Design review of a minibinder against dTDP-4-dehydrorhamnose reductase

A tryptophan, the only one in the target sequence, marks this site on dTDP-4-dehydrorhamnose reductase from Bacteria candidate phyla. It lies on a strand rich in aromatic residues, near a helix lined with leucines. Nothing was measured at the bench: every structure and outcome here was computed.

Target sequence: MKKVLVFGSSGMLGDYLCKLLQEKGYEVERSDRAEGGIDITDEQQVRDTVYESKAEYVVNCAAYTNVEKAEDEKEIAFKVNAEAPKYMANTCKELNIPFIHISTDYVFGENKEDGYTEEYRNFNPLNVYGESKLKGEENVLGEGGNSYIFRTSWLFGPNATNFIDKH

Starting binder: QISRIELRIPGARRFRIFISIIMQADDEDSEDIQEIIELVIIALAEAKLEKKAKKKGEDRRRRRRRPRRVRIFVEEFLERRRQ

This is the structural model for those sequences.
């Protein structure tokens, strides 16, 4: 049975992913700050968690997600969104296991309520949240391991097709 | 290397979910990593739509019924792209 360690497993994304993994027969280890959780801003705690899990795959869904409060709490936003992913990616590289990291569309630098056009590729974040996530991406890539970084956004298009009941 | 996925999800009229995957993986990845990647895509799409529904105040009953349709749609979309 393959084992997956999921950081940030109590958030909306992390919890749903854990359920999908379990449905497919994966053994899932959940890690978050709730109830007996670890402090992912502490490098040694991250390393110990990954090593002790015996996981063959690691997924990071953890993030400091309060976009507005990040402006007042820049240090912790960067520790969670940039430094913690670095610790995870480095540890996964040492163990030669894949690392999947969830990022954000705020790295594109324009805060559009309805999304971004396909042509928009400005990597100049407008806020501390986006800056911290961009730094996290750079840190993960900089470790050079077997890593996958996911970004999501709404893509707004004039004349977008109607999706309802097409399948 | 970067893969880009555009999802046209039921109920997202003028919006599409855009997923970018930046990979530093070698090309010899197992079938398990491909399955996990697809589950992440499904989870991301579902989470994005759920967040949008809460922001608009849409009927929760309708949204609970939609997760199964959206999941099936995304799974079929990914199956077509594997070709």
């Amino acid at each position: 049975m393959k084992k997956v360690l999921v950081f940030g497993s109590s958030g909306m994304l992390g919890d749903y992913l854990c359920k999908l993994l379990q449905e497919k027969g994966y053994e899932v280890e959940r890690s978050d700050r709730a109830e007996g959780g670890i402090d992912i801003t502490d490098e040694q705690q991250v390393r110990d968690t990954v090593y002790e899990s015996k996981a063959e795959y690691v997924v990071n869904c953890a993030a400091y997600t309060n976009v507005e409060k990040a402006e007042d709490e820049k240090e912790i936003a960067f520790k969670v969104n940039a430094e913690a992913p670095k610790y995870m990616a480095n540890t996964c590289k040492e163990l030669n296991i894949p690392f999947i990291h969830i990022s954000t569309d705020y790295v594109f630098g324009e805060n559009k309520e309805d999304g971004y056009t396909e042509e928009y590729r400005n990597f100049n974040p407008l806020n501390v949240y986006g800056e911290s996530k961009l730094k996290g991406e750079e840190n993960v890539l900089g470790e050079g391991g077997n890593s996958y970084i996911f970004r999501t956004s709404w893509l707004f298009g004039p004349n977008a097709t109607n999706f309802i009941d097409k399948h | 290397q970067i893969s880009r996925i555009e999802l046209r999800i039921p109920g997202a009229r003028r919006f599409r979910i855009f997923i970018s995957i930046i990979m530093q993986a070698d090309d010899e990845d197992s079938e398990d990593i491909q399955e996990i990647i697809e589950l992440v895509i499904i989870a991301l799409a579902e989470a994005k739509l759920e967040k949008k529904a809460k922001k608009k105040g849409e009927d929760r009953r309708r949204r609970r019924r939609r997760p199964r349709r959206v999941r099936i749609f995304v799974e079929e979309f990914l199956e077509r792209r594997r070709q």

In the starting model, the second strand of the 83-residue binder paired with the target strand carrying that tryptophan, W154. The binder's first helix lay across the target's L13, L17, L20 and F150.

The first variant, R4Y, E6I and D29Y, left the calculation about unchanged. On the binder's first strand, I6 reached target F163 as well as L155, while position 4 still had no steady partner. In the loop, Y29 gave up a hydrogen bond to target Y148.

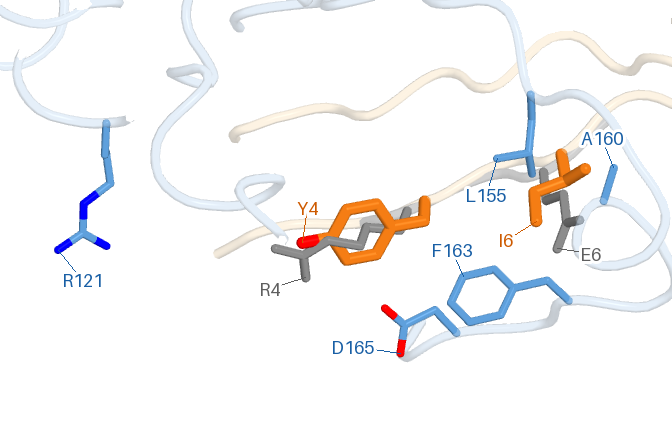
E6I and R4Y near target L155 and F163, with old side chains gray, new ones orange and target residues blue. Each close-up shows one of several predicted models, with close polar atoms joined by dashes; the text counts only contacts that most of the models share.

E6S, R14Y and F18N together were neither favored nor disfavored. Binder S6 and Y14 made backbone hydrogen bonds to target F163 and G157. On the pairing strand, N18 kept the phenylalanine's contacts with target S153 and L155, suggesting that the ring was dispensable.

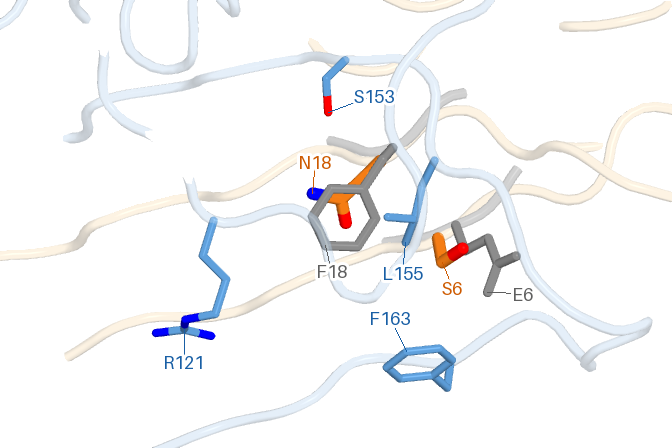
F18N and E6S beside target S153, L155 and F163.

I19K with R71L was disfavored by the calculation. The strand lysine left target T152 for R151 and S153, the binder shifted, and two backbone bonds between the strands disappeared. On the second helix, L71 lost the arginine's salt bridge to target E23 and its contact with L20. Either mutation could have been responsible.

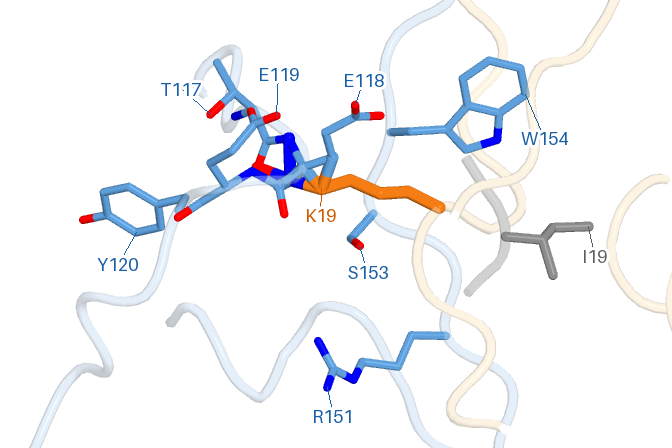
I19K with target R151, S153 and W154.

E46Y and K48Y, both on the first helix, made little difference. Binder Y46 rested against target Y16 as the glutamate had, and Y48 kept target W154 but lost S153.

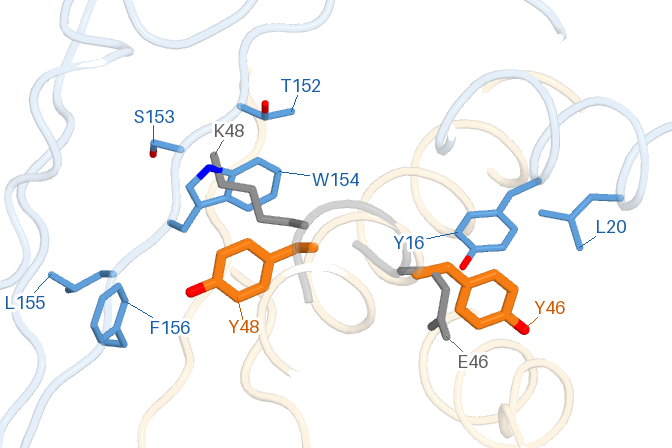
K48Y and E46Y near target W154 and Y16.

Pairing Q24N with L44P gave a strongly disfavored variant. In the loop, N24 preserved the glutamine's contacts and added a hydrogen bond to target G145. Binder P44 lost the leucine's hold on target F150 and T152, touching W154 instead, and the binder moved. Proline disrupts helices, which made it the likelier cause.

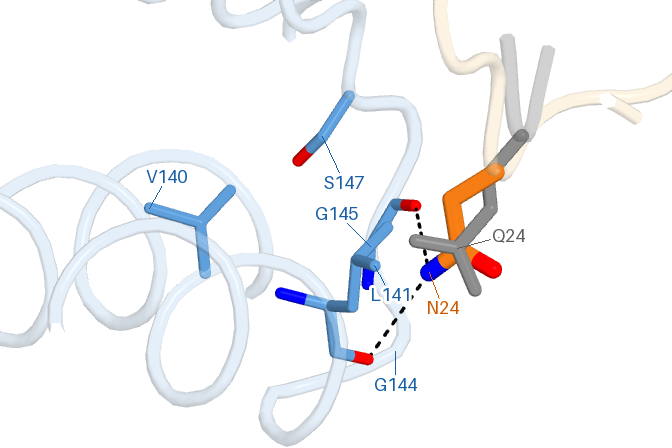
Q24N among target L141, G145 and S147.

F18L with E46I was favored by the calculation and became the best design so far. Binder L18 kept its contacts with target S153 and L155. Binder I46 stayed against target Y16, now joined by binder P67. A nonpolar side chain may suit that ring better than glutamate, although the earlier variant with tyrosine there had brought no gain, and neither mutation was tested alone.

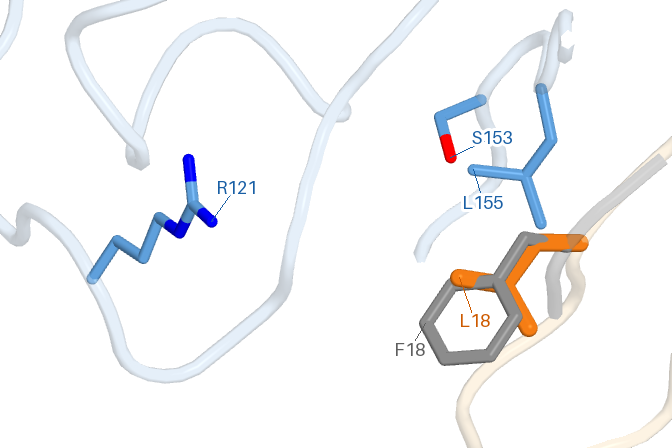
F18L beside target R121, S153 and L155.

Added to that design, R13E and K51Q were about neutral. Loop position 13 had no lasting target contact before or after, and helix position 51 only grazed target M12 with either side chain.

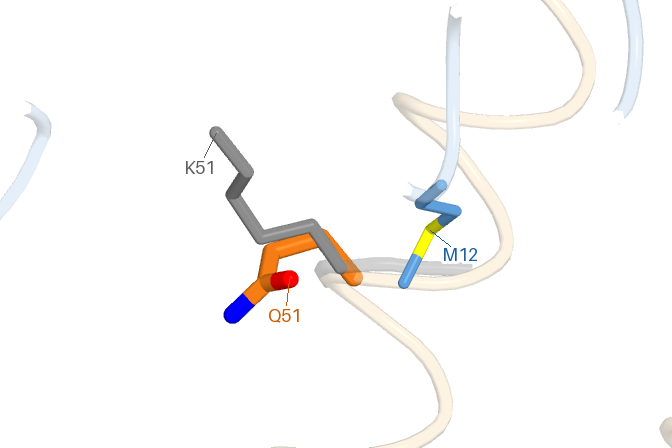
K51Q near target M12.

When R13E was combined with L18K, the calculation was again indifferent. Binder K18 retained the backbone bond to target S153 and lay against L155, despite approaching the like charge of target R121. A new salt bridge between binder K48 and target D105 may have offset any repulsion.

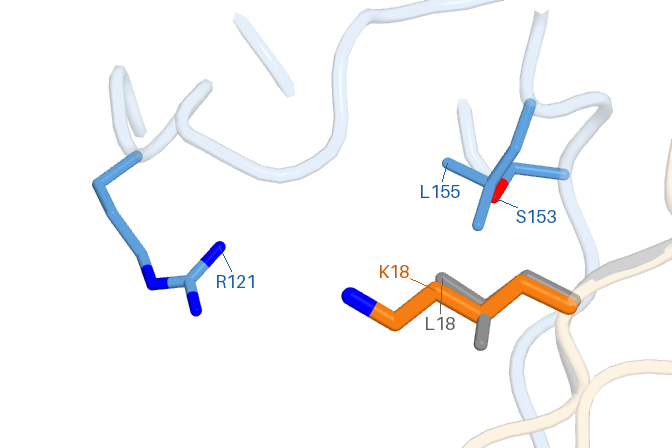
L18K with target R121, S153 and L155.

L18V and I21S, both on the pairing strand, were disfavored. Binder V18 kept the leucine's contacts, and S21 still touched target F150. Position 18 had tolerated varied side chains, so the more plausible cost was replacing isoleucine with a small polar residue against an aromatic ring.

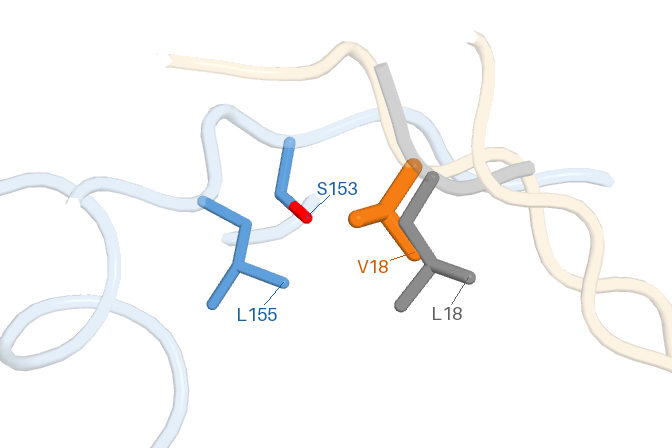
L18V beside target S153 and L155.

Next came R16E, E50D and K52R, which the calculation favored, and all three were carried forward in the best design so far. On the first helix, D50 stayed against target M12 and formed a hydrogen bond to Y16, which the longer glutamate had only rested against. Binder E16 kept its backbone bond to target L155, and R52 remained on target W154. The new bond may have helped, as may another between binder S30 and target Y57, but the mutations' effects could not be separated.

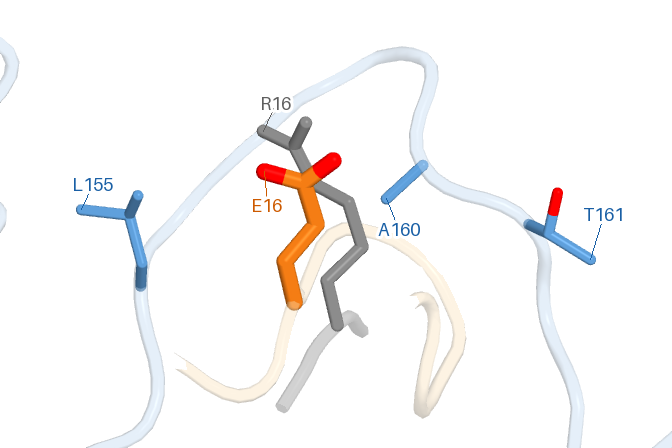
R16E near target L155, A160 and T161.

The variant carrying Q24Y, I46L and L49A was heavily disfavored. Binder L49 had reached from the first helix to target W154, F163 and I164, whereas alanine only brushed W154. Loop residue Y24 lost the glutamine's hydrogen bond to the backbone of target L141, while L46 stayed on target Y16. Both the emptied hydrophobic space and the missing bond were plausible costs.

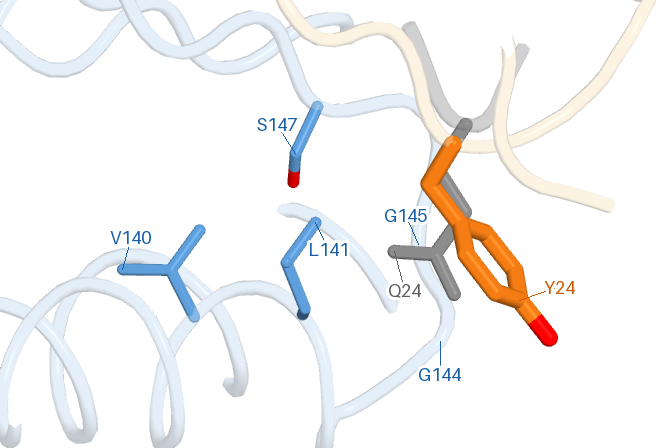
Q24Y among target L141, G144 and S147.

R8E, R13Y and F73Y were also disfavored by a wide margin. Binder position 8 let go of target L155, and position 13 lost target N162, a contact it had lacked when R13E was tried. On the second helix, the ring at 73 moved from target F163 to L155. The whole binder shifted too, obscuring any single cause.

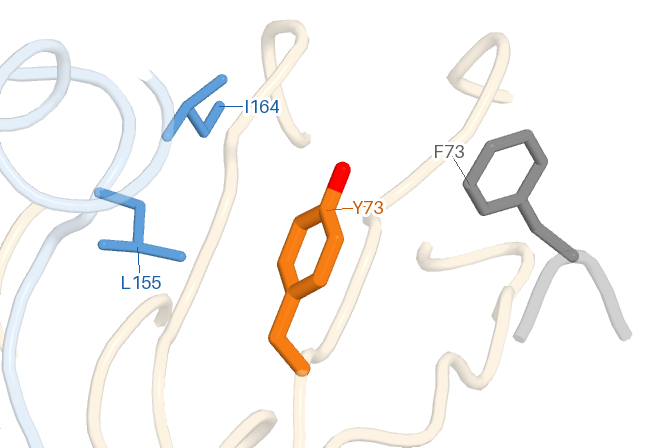
F73Y near target L155 and I164, with the old binder laid onto the new pose.

With S20I and K56A, the design was disfavored. Helix position 56 had no steady target contact in either form, but I20 lost the serine's backbone bond to target R151 as the binder moved. A bulkier, branched residue may have fitted poorly in the middle of the strand pairing.

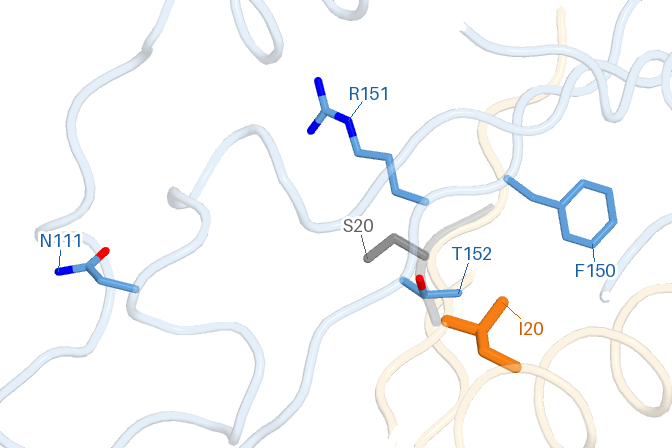
S20I beside target F150, R151 and T152.

I42E plus K55R, on the first helix, was likewise disfavored. Binder R55 gained a salt bridge to target D114, while E42 put a charge against target L20, where isoleucine had offered a nonpolar match. That mismatch may have outweighed the bridge.

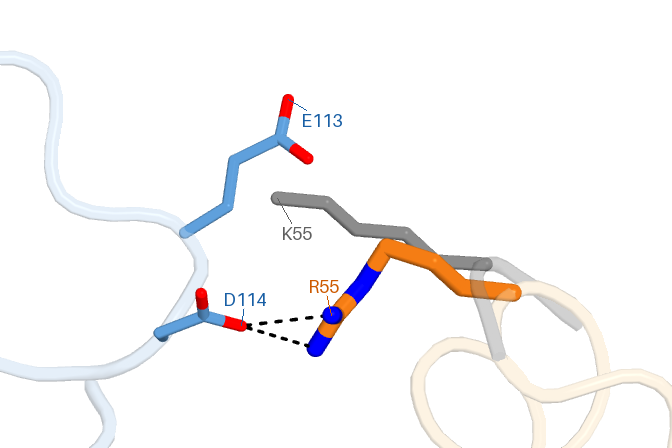
K55R near target E113 and D114.

I22V and L39M yielded another variant that the calculation disfavored. Strand residue V22 kept the backbone bond to target I149 and touched L141, and helix residue M39 met target L20, L21 and K24 just as leucine had. These contacts did not explain the result.

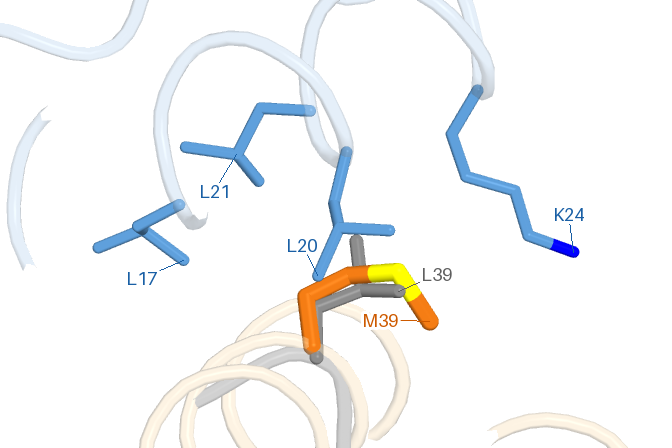
L39M among target L17, L20, L21 and K24.

I22S combined with R69S was sharply disfavored. Binder S22 still bonded to the backbone of target I149, but S69, on the second helix, lost the arginine's hydrogen bond and packing with target H167, and the binder shifted. That loss may have mattered, as may serine's weaker tendency than isoleucine to form a strand.

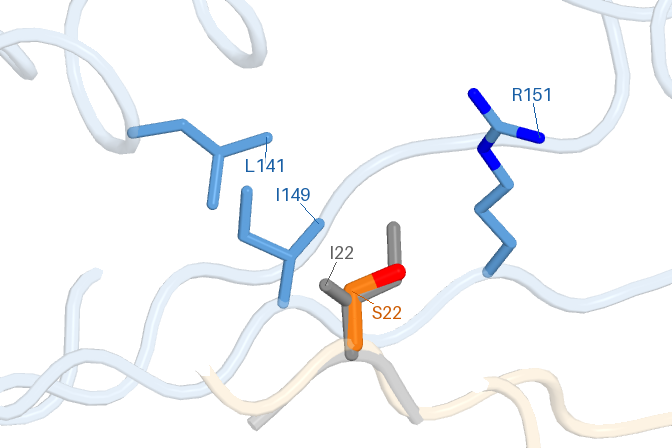
I22S with target L141, I149 and R151.

A12L, L39F and R66K proved strongly disfavored. Binder F39 kept target L20 and K24 but lost L21, perhaps because a rigid ring fitted less well than leucine. On the first strand, L12 lost the alanine's light contacts around target W154 and N162, while K66 on the second helix grazed target Y16 instead of I164 and H167. These small changes only partly accounted for so large an effect.

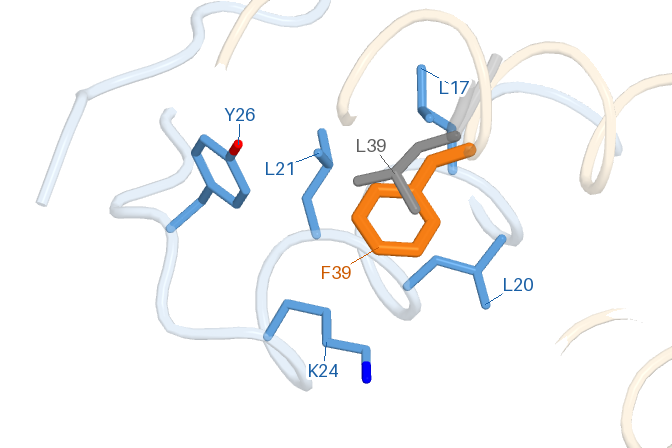
L39F among target L20, L21, K24 and Y26.

R4N with R52S was greatly disfavored by the calculation. Binder N4 removed a like-charge approach to target R151, which would ordinarily be expected to help. Binder S52 still touched target W154, but serine can cover much less of a tryptophan than arginine can. That was a possible cause, though neither mutation was isolated.

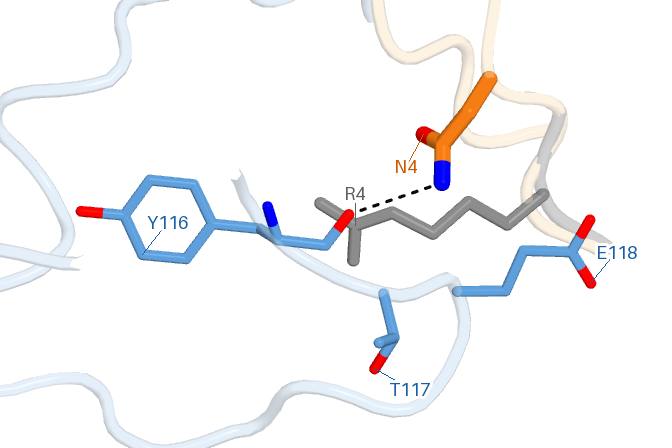
R4N near target Y116, T117 and E118, with the old binder laid onto the new pose.

The best design overall carried R16E, F18L, E46I, E50D and K52R. The calculation strongly favored it over the start, and its interface was predicted with confidence.

Final binder: QISRIELRIPGARRFEILISIIMQADDEDSEDIQEIIELVIIALAIAKLDKRAKKKGEDRRRRRRRPRRVRIFVEEFLERRRQ

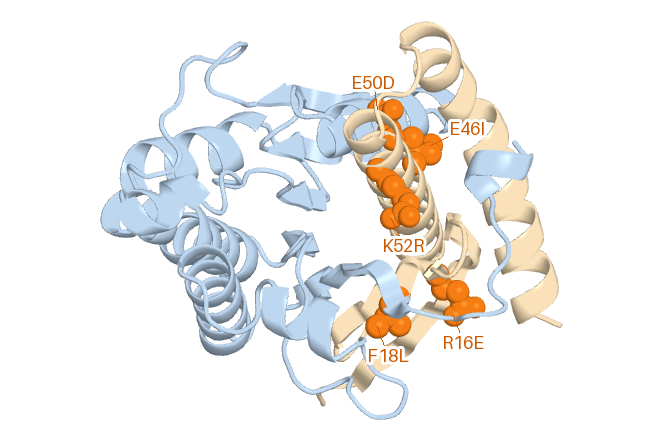
The final complex, with the target pale blue, the binder pale orange and side chains that differ from the start as orange spheres.

Taken together, the predictions favored a binder strand whose positions 16, 18, 20 and 22 paired with the backbone of target L155, S153, R151 and I149. Position 18 accepted varied side chains. The preferred designs kept a small serine at 20, isoleucines at 19, 21 and 22, and an amide at 24 to bond to the backbone of target L141. Along the first helix, they placed aliphatic residues at 39, 42, 44 and 46 against the target's leucines, F150 and Y16, with binder D50 hydrogen bonding to that tyrosine. Binder L49 and a long side chain at 52 covered target W154, while binder R69, R71 and F73 met target H167, E23 and F163, respectively.

Because mutations always came in groups, the cautions for single positions are inferences. The predictions argued against proline in the binder's first helix, charge at 19 or 42, bulk at 20, serine at 21 or 22, replacing the leucine at 39, and shortening the side chains that covered the target's tryptophan.